# Side-chain swaps in a nanobody against a Snodgrassella immunity protein

The target was a contact-dependent growth inhibition system immunity protein from Snodgrassella.

Target sequence: MLKIFKALASKDKEPKTKRCNLYILPDNSFIIQGFFYENYSPGFVHSHVRARISEELIPVLLGELVLTITNTTKFIDLKEWAKDHDSYSKAFLSFAGYKNFRRLEKETACVIIKLANNVITITPTEYDRKDGGFSHLVDKEVMCSPDAESIYEHLIPLLKRSNYEHLAS

Starting nanobody, numbered sequentially along the chain: QVQLVESGGGLVQPGGSLRLSCAASGRIFSKRDMNWVRQPPGKGLEWVSGINGKGDRTTYADSVEGRFTIIRDNDKKMVYLQMTSLKTEDTAVYYCARTGGDGFFRPYEGQGTQVTVSS

The predicted pose of the binder on its target:
Amino acid sequence: MLKIFKALASKDKEPKTKRCNLYILPDNSFIIQGFFYENYSPGFVHSHVRARISEELIPVLLGELVLTITNTTKFIDLKEWAKDHDSYSKAFLSFAGYKNFRRLEKETACVIIKLANNVITITPTEYDRKDGGFSHLVDKEVMCSPDAESIYEHLIPLLKRSNYEHLAS
Amino acid sequence: QVQLVESGGGLVQPGGSLRLSCAASGRIFSKRDMNWVRQPPGKGLEWVSGINGKGDRTTYADSVEGRFTIIRDNDKKMVYLQMTSLKTEDTAVYYCARTGGDGFFRPYEGQGTQVTVSS
């Protein structure tokens, strides 16, 4: 089953760096979560753009969804984003089926996808049992061309929950 | 497990000052952006201020800019919120919140500290 929340503004100047996160859920479905880029502390803050894709559709749609949602990255004024920040977090958690981030982090895996200078960078993470959250494994990141097939091909080694220590039984 | 302990709240009159503290544990504190958020009575969370991992960039909600100052001490794993010129509208429970590696705020990792501004 495919579920997409999407709103596009076609006229805004676009950031040079764009991002999504890929989450691997206990039922082997995936969530692709989009971001805004803010210039005051420069970095990424979550947006309302996201999709959930069932396991059987992953070979057909995952690369396209990752590319599409990454490309929804737009500038936002941090102060405007902050007025709604609670709603962004609550909407994501509700969409993912979790009460809080601590439980989500224990039960899912996260992969960071960025697009800059016409290159996709895919960065795996690991769950930090002591501190919580996902730590970026920058030394394991890979780069690929910004097309659906190439993105999917480079994601394949990262898709199984059993590849993540905190999720392996 | 990261633990956050907020303190320094209390009852003050309008125009008064308070300094809130957030004590953090964990070995990656200096790699995380930190924020103050607040929850006024009967309302949702409102973002107040943020500071990056290095501590060299800060940002503030319009409602507090010029009155509040966020400070961090990475050696002591502390974040502070210096509040001046307090208004009744600043009454809330204040929480410090880290940004996770996935780019989401992590509110409610501590118990919060109550600030009440009342004449």

Every structure and binding outcome described here was computed rather than measured.

## Mutant 1: I28T, G100T, G103Y

Swapping I to T at position 28, G to T at position 100 and G to Y at position 103 gave a predicted gain, making this mutant the running best. Where I28 had only rested against the target's D131, T28 hydrogen-bonded to it through both backbone and side chain. The glycines had made little contact, whereas T100 met target G133, and Y103 lay against target H46 and F101 while hydrogen-bonding to H85. The pose shifted, and the binder's F104 left target Q33, H46 and F92. No single swap could be credited.

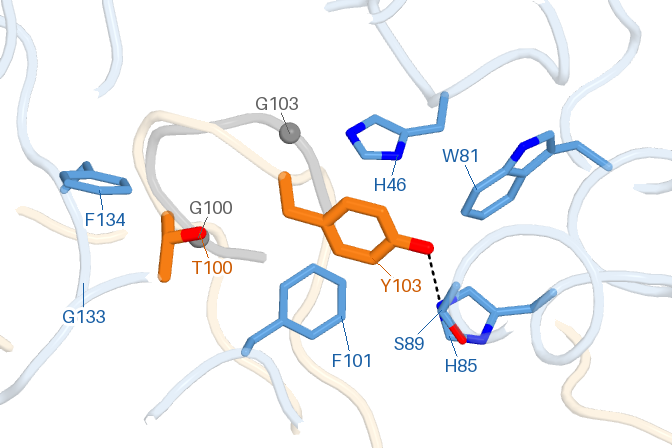
G103Y and G100T near target H46, H85, F101 and G133, with old side chains in gray, new ones in orange and target residues in blue. Each close-up shows one of several predicted models, with close polar atoms joined by dashes; the discussion ignores those that don't recur across predictions.

## Mutant 2: R98G

With R to G at position 98, predicted binding was weaker, and the swap was dropped. The arginine had hydrogen-bonded to the backbone of target D131 and G132, and the mutant could not be placed reliably. A long side chain donating to those carbonyls probably helped anchor the binder.

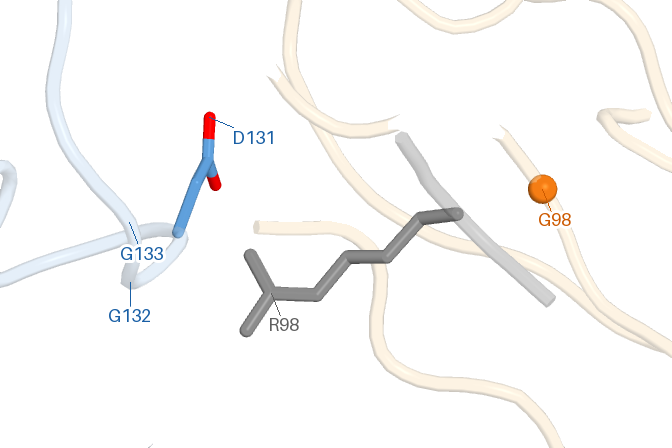
R98G beside target D131, G132 and G133.

## Mutant 3: R98K, F104H, F105I

The mutant with R to K at position 98, F to H at position 104 and F to I at position 105 outperformed the running best in silico and replaced it. Lysine preserved the hydrogen bonds to the backbone of target D131 and G132. In a shifted pose, position 104 moved from target V45, L78 and W81 to F101, and position 105 from target H85 to W81. The binder's W47 also reached target W81, while its Q1 and V2 lost contacts. The swaps' contributions could not be separated.

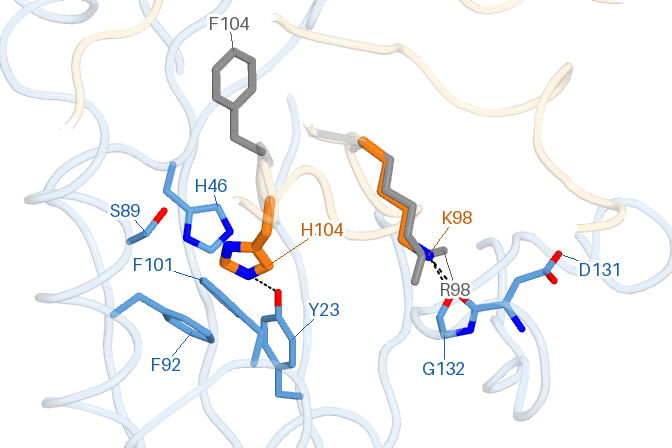
F104H and R98K near target H46, F101, D131 and G132, with the old binder laid onto the new pose.

## Mutant 4: R32E, Y103I, R106S

A large predicted loss followed R to E at position 32, Y to I at position 103 and R to S at position 106, so none was kept. R32 had hydrogen-bonded to target F134 and S135, Y103 had sat among target R19, F35, F44 and H136, and R106 had formed a salt bridge with target E105. No dependable pose emerged, plausibly because so much polar anchoring went at once.

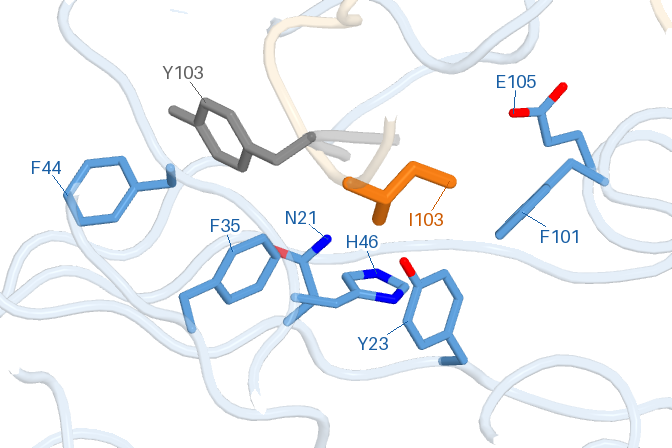
Y103I among target Y23, F35, F44 and H46.

## Mutant 5: H104F

Changing only H to F at position 104 made predicted binding much weaker, and histidine stayed. H104 had touched target F101, but phenylalanine settled against target V45, L78 and W81, as in mutant 1. The pose moved, costing the binder's R32 its hydrogen bonds to target F134 and S135. In this background, the more hydrophobic ring appeared to favor a patch that suited the rest of the interface less well.

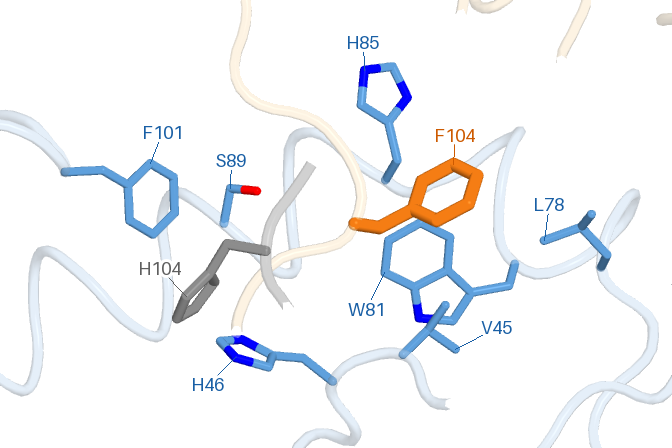
H104F with target V45, L78, W81 and F101.

## Mutant 6: Y103G

The mutant with Y to G at position 103 was predicted to bind more tightly and became the running best. It gave up the tyrosine's contacts with target R19, F35, F44 and H136, but G103 formed a backbone-to-backbone hydrogen bond with target H46. The backbone of binder G101 also bonded to target R19. Removing the ring may have let the loop's main chain fit more closely.

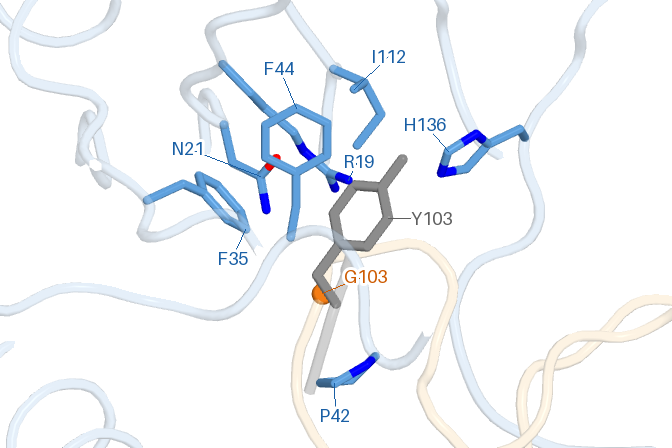
Y103G near target R19, F35, F44 and H136.

## Mutant 7: D33I, K98R, H104F

Predicted binding was stronger after D to I at position 33, K to R at position 98 and H to F at position 104, and all were carried forward. Position 33 traded a hydrogen bond with target S41 for nonpolar contact with P42, while R98 made the same backbone bonds as lysine. F104 nestled among target Q33, H46, S89, F92 and F101, where histidine had reached only F101.

The same swap at 104 had been costly in mutant 5. Perhaps the binder's Y103 had kept phenylalanine out of this pocket, although the accompanying swaps left that unproven.

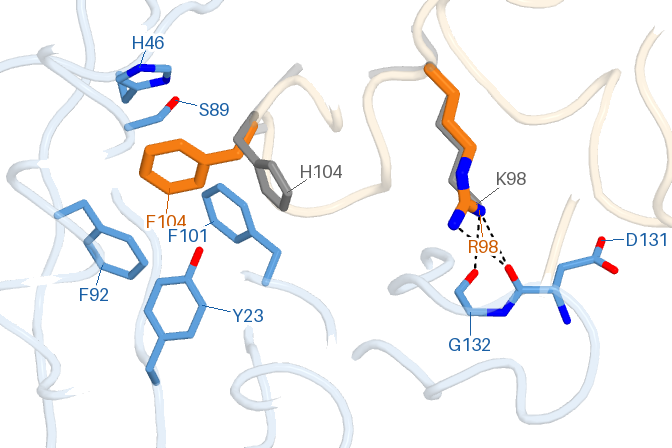
H104F and K98R with target H46, S89, F92, F101, D131 and G132.

## Mutant 8: R32S, F104Y, I105L

Combining R to S at position 32, F to Y at position 104 and I to L at position 105 underperformed in silico, leaving the running best unchanged. The short serine lost arginine's hydrogen bonds to target G132, F134 and S135. Y104 retained only target S89 and F101, suggesting that its hydroxyl fitted the pocket poorly. L105 touched target H85 as well as W81, so the contacts cast more suspicion on the other swaps.

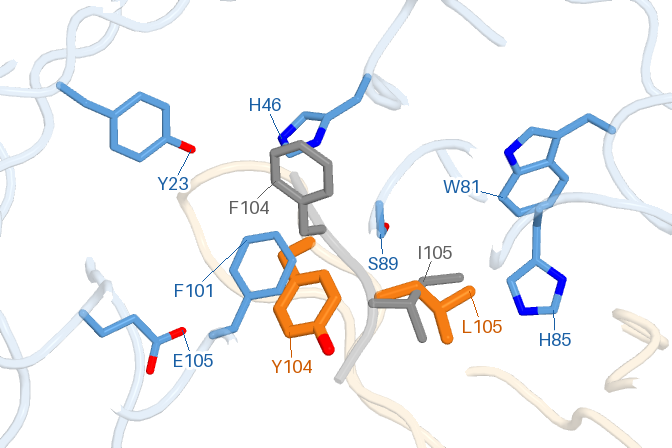
F104Y and I105L near target W81, H85, S89 and F101.

## Mutant 9: T59V, G101L, R106E

Swapping T to V at position 59, G to L at position 101 and R to E at position 106 brought a large predicted loss, and the mutant was set aside without a trustworthy pose. T59 had touched target Y40 and S41, and the backbone of G101 had bonded to target R19, F134 and H136. Leucine may have crowded that close approach, while E106 would have faced a like charge in target E105.

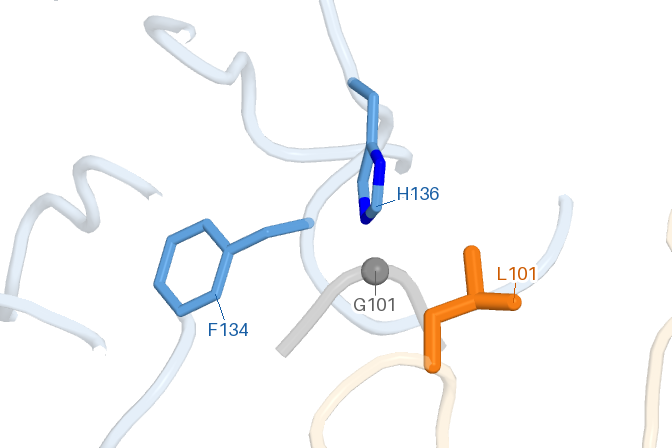
G101L beside target F134 and H136.

## Mutant 10: R98N, T100I, R106K

With R to N at position 98, T to I at position 100 and R to K at position 106, the nanobody was predicted to bind far more weakly, and the running best stood. Its placement was uncertain, leaving only the old contacts as a guide. Asparagine was probably too short to reach target D131 and G132, and isoleucine lacked the hydroxyl that had bonded to the backbone of target F134. Lysine kept a positive charge but might not have met target E105 as arginine had.

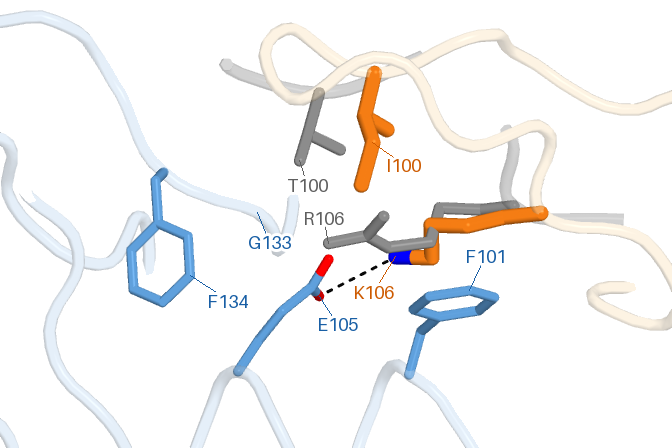
R106K and T100I with target F101, E105, G133 and F134.

## Mutant 11: T28L, K31T, F104L

The mutant carrying T to L at position 28, K to T at position 31 and F to L at position 104 underperformed badly in silico and was discarded. L28 kept the backbone hydrogen bond to target D131 but lost the side-chain one. L104 still met target H46, F92 and F101, though no longer Q33 or S89. Position 31 made little contact either way, but its neighbor R32 lost its bonds to target G132, F134 and S135. Any of these losses could have mattered.

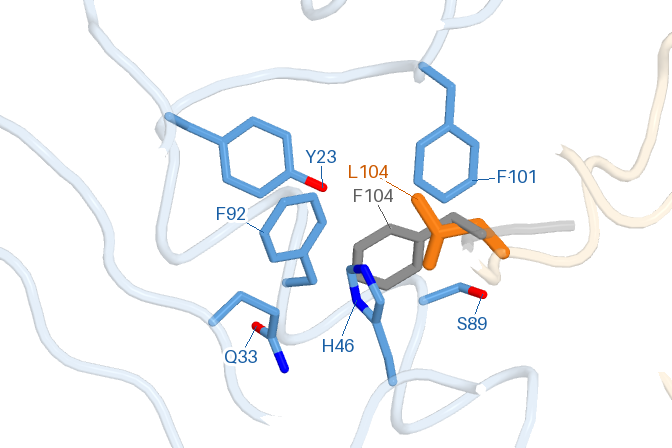
F104L among target Q33, H46, S89, F92 and F101.

## Mutant 12: F104N

On its own, F to N at position 104 produced a predicted loss, so phenylalanine remained. The small, polar asparagine touched only target F101, giving up Q33, H46, S89 and F92. This isolated swap suggested that the largely aromatic pocket rewarded a ring big enough to fill it.

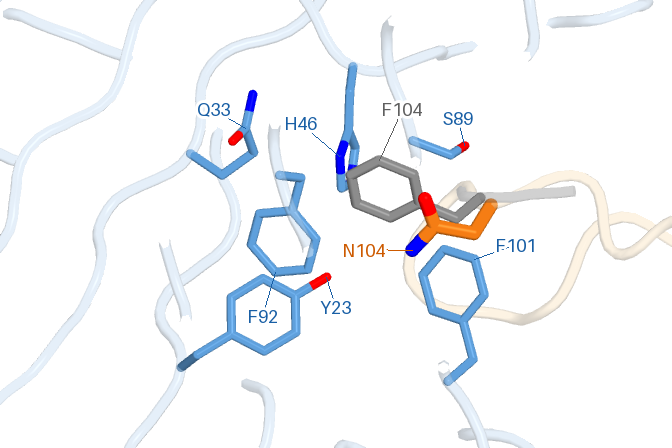
F104N with target Q33, H46, S89, F92 and F101.

## Mutant 13: R27Y, T28R, G103E

Predicted binding was far weaker with R to Y at position 27, T to R at position 28 and G to E at position 103, and none was retained. The swaps removed the charge that had paired with target D128 and the hydroxyl that had bonded to target D131. They also put an acid where glycine had just grazed target R19, F35 and H46. Without a reliable pose, the cause stayed unresolved.

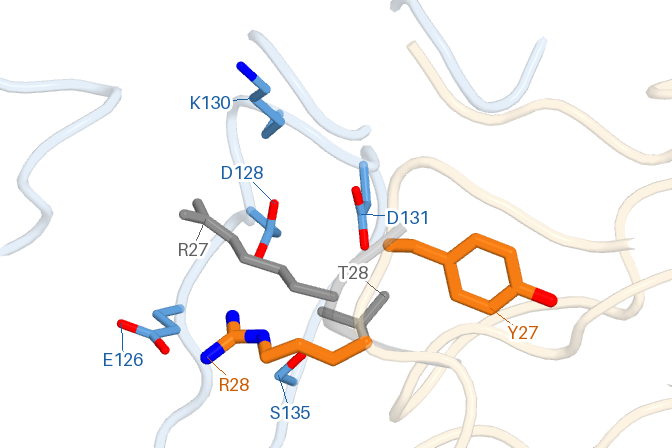
T28R and R27Y near target D128, K130 and D131, with the mutant laid onto the earlier design's pose.

## Mutant 14: R27K, G103D, R106V

Together, R to K at position 27, G to D at position 103 and R to V at position 106 caused a large predicted loss and were rejected. No convincing complex was modelled. Lysine could in principle still have paired with target D128, but valine could not replace the salt bridge to target E105, and aspartate may have been hard to accommodate near target F35.

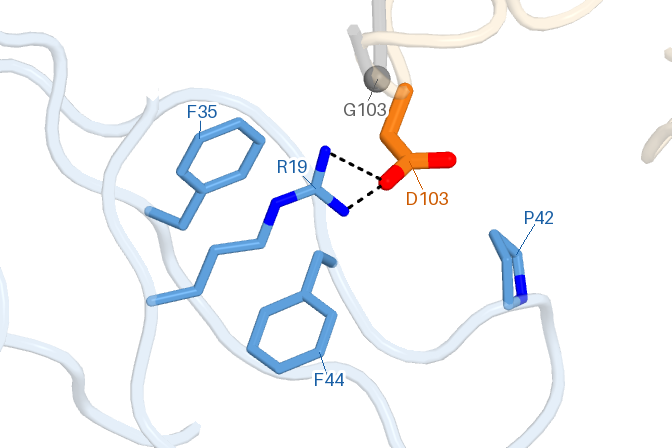
G103D near target R19, F35, P42 and F44.

## Mutant 15: T100W

The single swap of T to W at position 100 greatly underperformed in silico and was not adopted. Threonine had fitted against target G133 and hydrogen-bonded to the backbone of F134. Tryptophan gave no credible pose, probably because it was too bulky to sit so near the target's main chain.

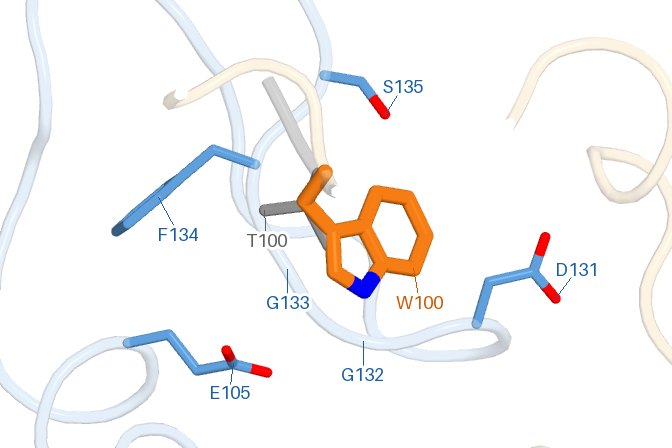
T100W beside target G132, G133, F134 and S135.

## The resulting design

Mutant 7 was the overall best, with far stronger predicted binding than the start and a confidently modelled interface. It carried I to T at position 28, D to I at position 33, G to T at position 100 and F to I at position 105. Positions 98, 103 and 104 had returned to their starting residues.

Final sequence: QVQLVESGGGLVQPGGSLRLSCAASGRTFSKRIMNWVRQPPGKGLEWVSGINGKGDRTTYADSVEGRFTIIRDNDKKMVYLQMTSLKTEDTAVYYCARTTGDGFIRPYEGQGTQVTVSS

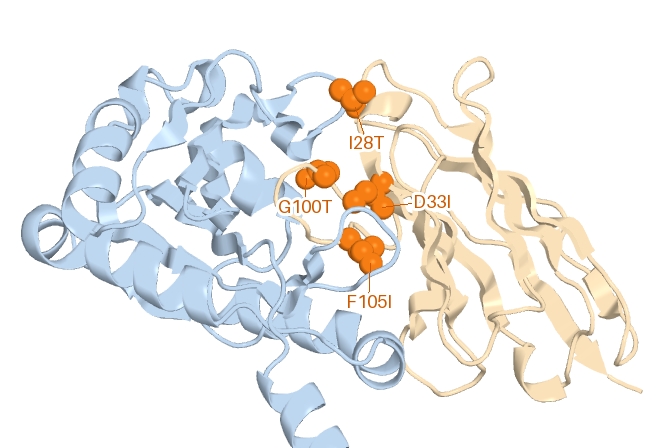
The whole final complex, with the target in pale blue, the binder in pale orange and side chains that differ from the start as orange spheres.

## What this target wanted from a binder

The predictions favored polar partners along the target's D128 to H136 stretch. The binder supplied a salt bridge from R27, small hydroxyl-bearing side chains at 28 and 100, and long hydrogen-bond donors at 32 and 98, with arginine or lysine serving at 98. Glycine was preferred at binder positions 101 and 103, though only 103 was tested alone.

Phenylalanine was favored at 104 when it could enter the pocket around target H46, F92 and F101, which happened only with glycine at 103. The binder's W47 and I105 covered target W81, its I33 met target P42, and its R106 paired with target E105.

Single swaps argued against glycine at 98, tryptophan at 100, asparagine at 104, and tyrosine at 103, especially beside F104. Combined swaps pointed, less directly, to avoiding bulk at 101, acids at 103 and the loss of arginine at 27, 32 or 106.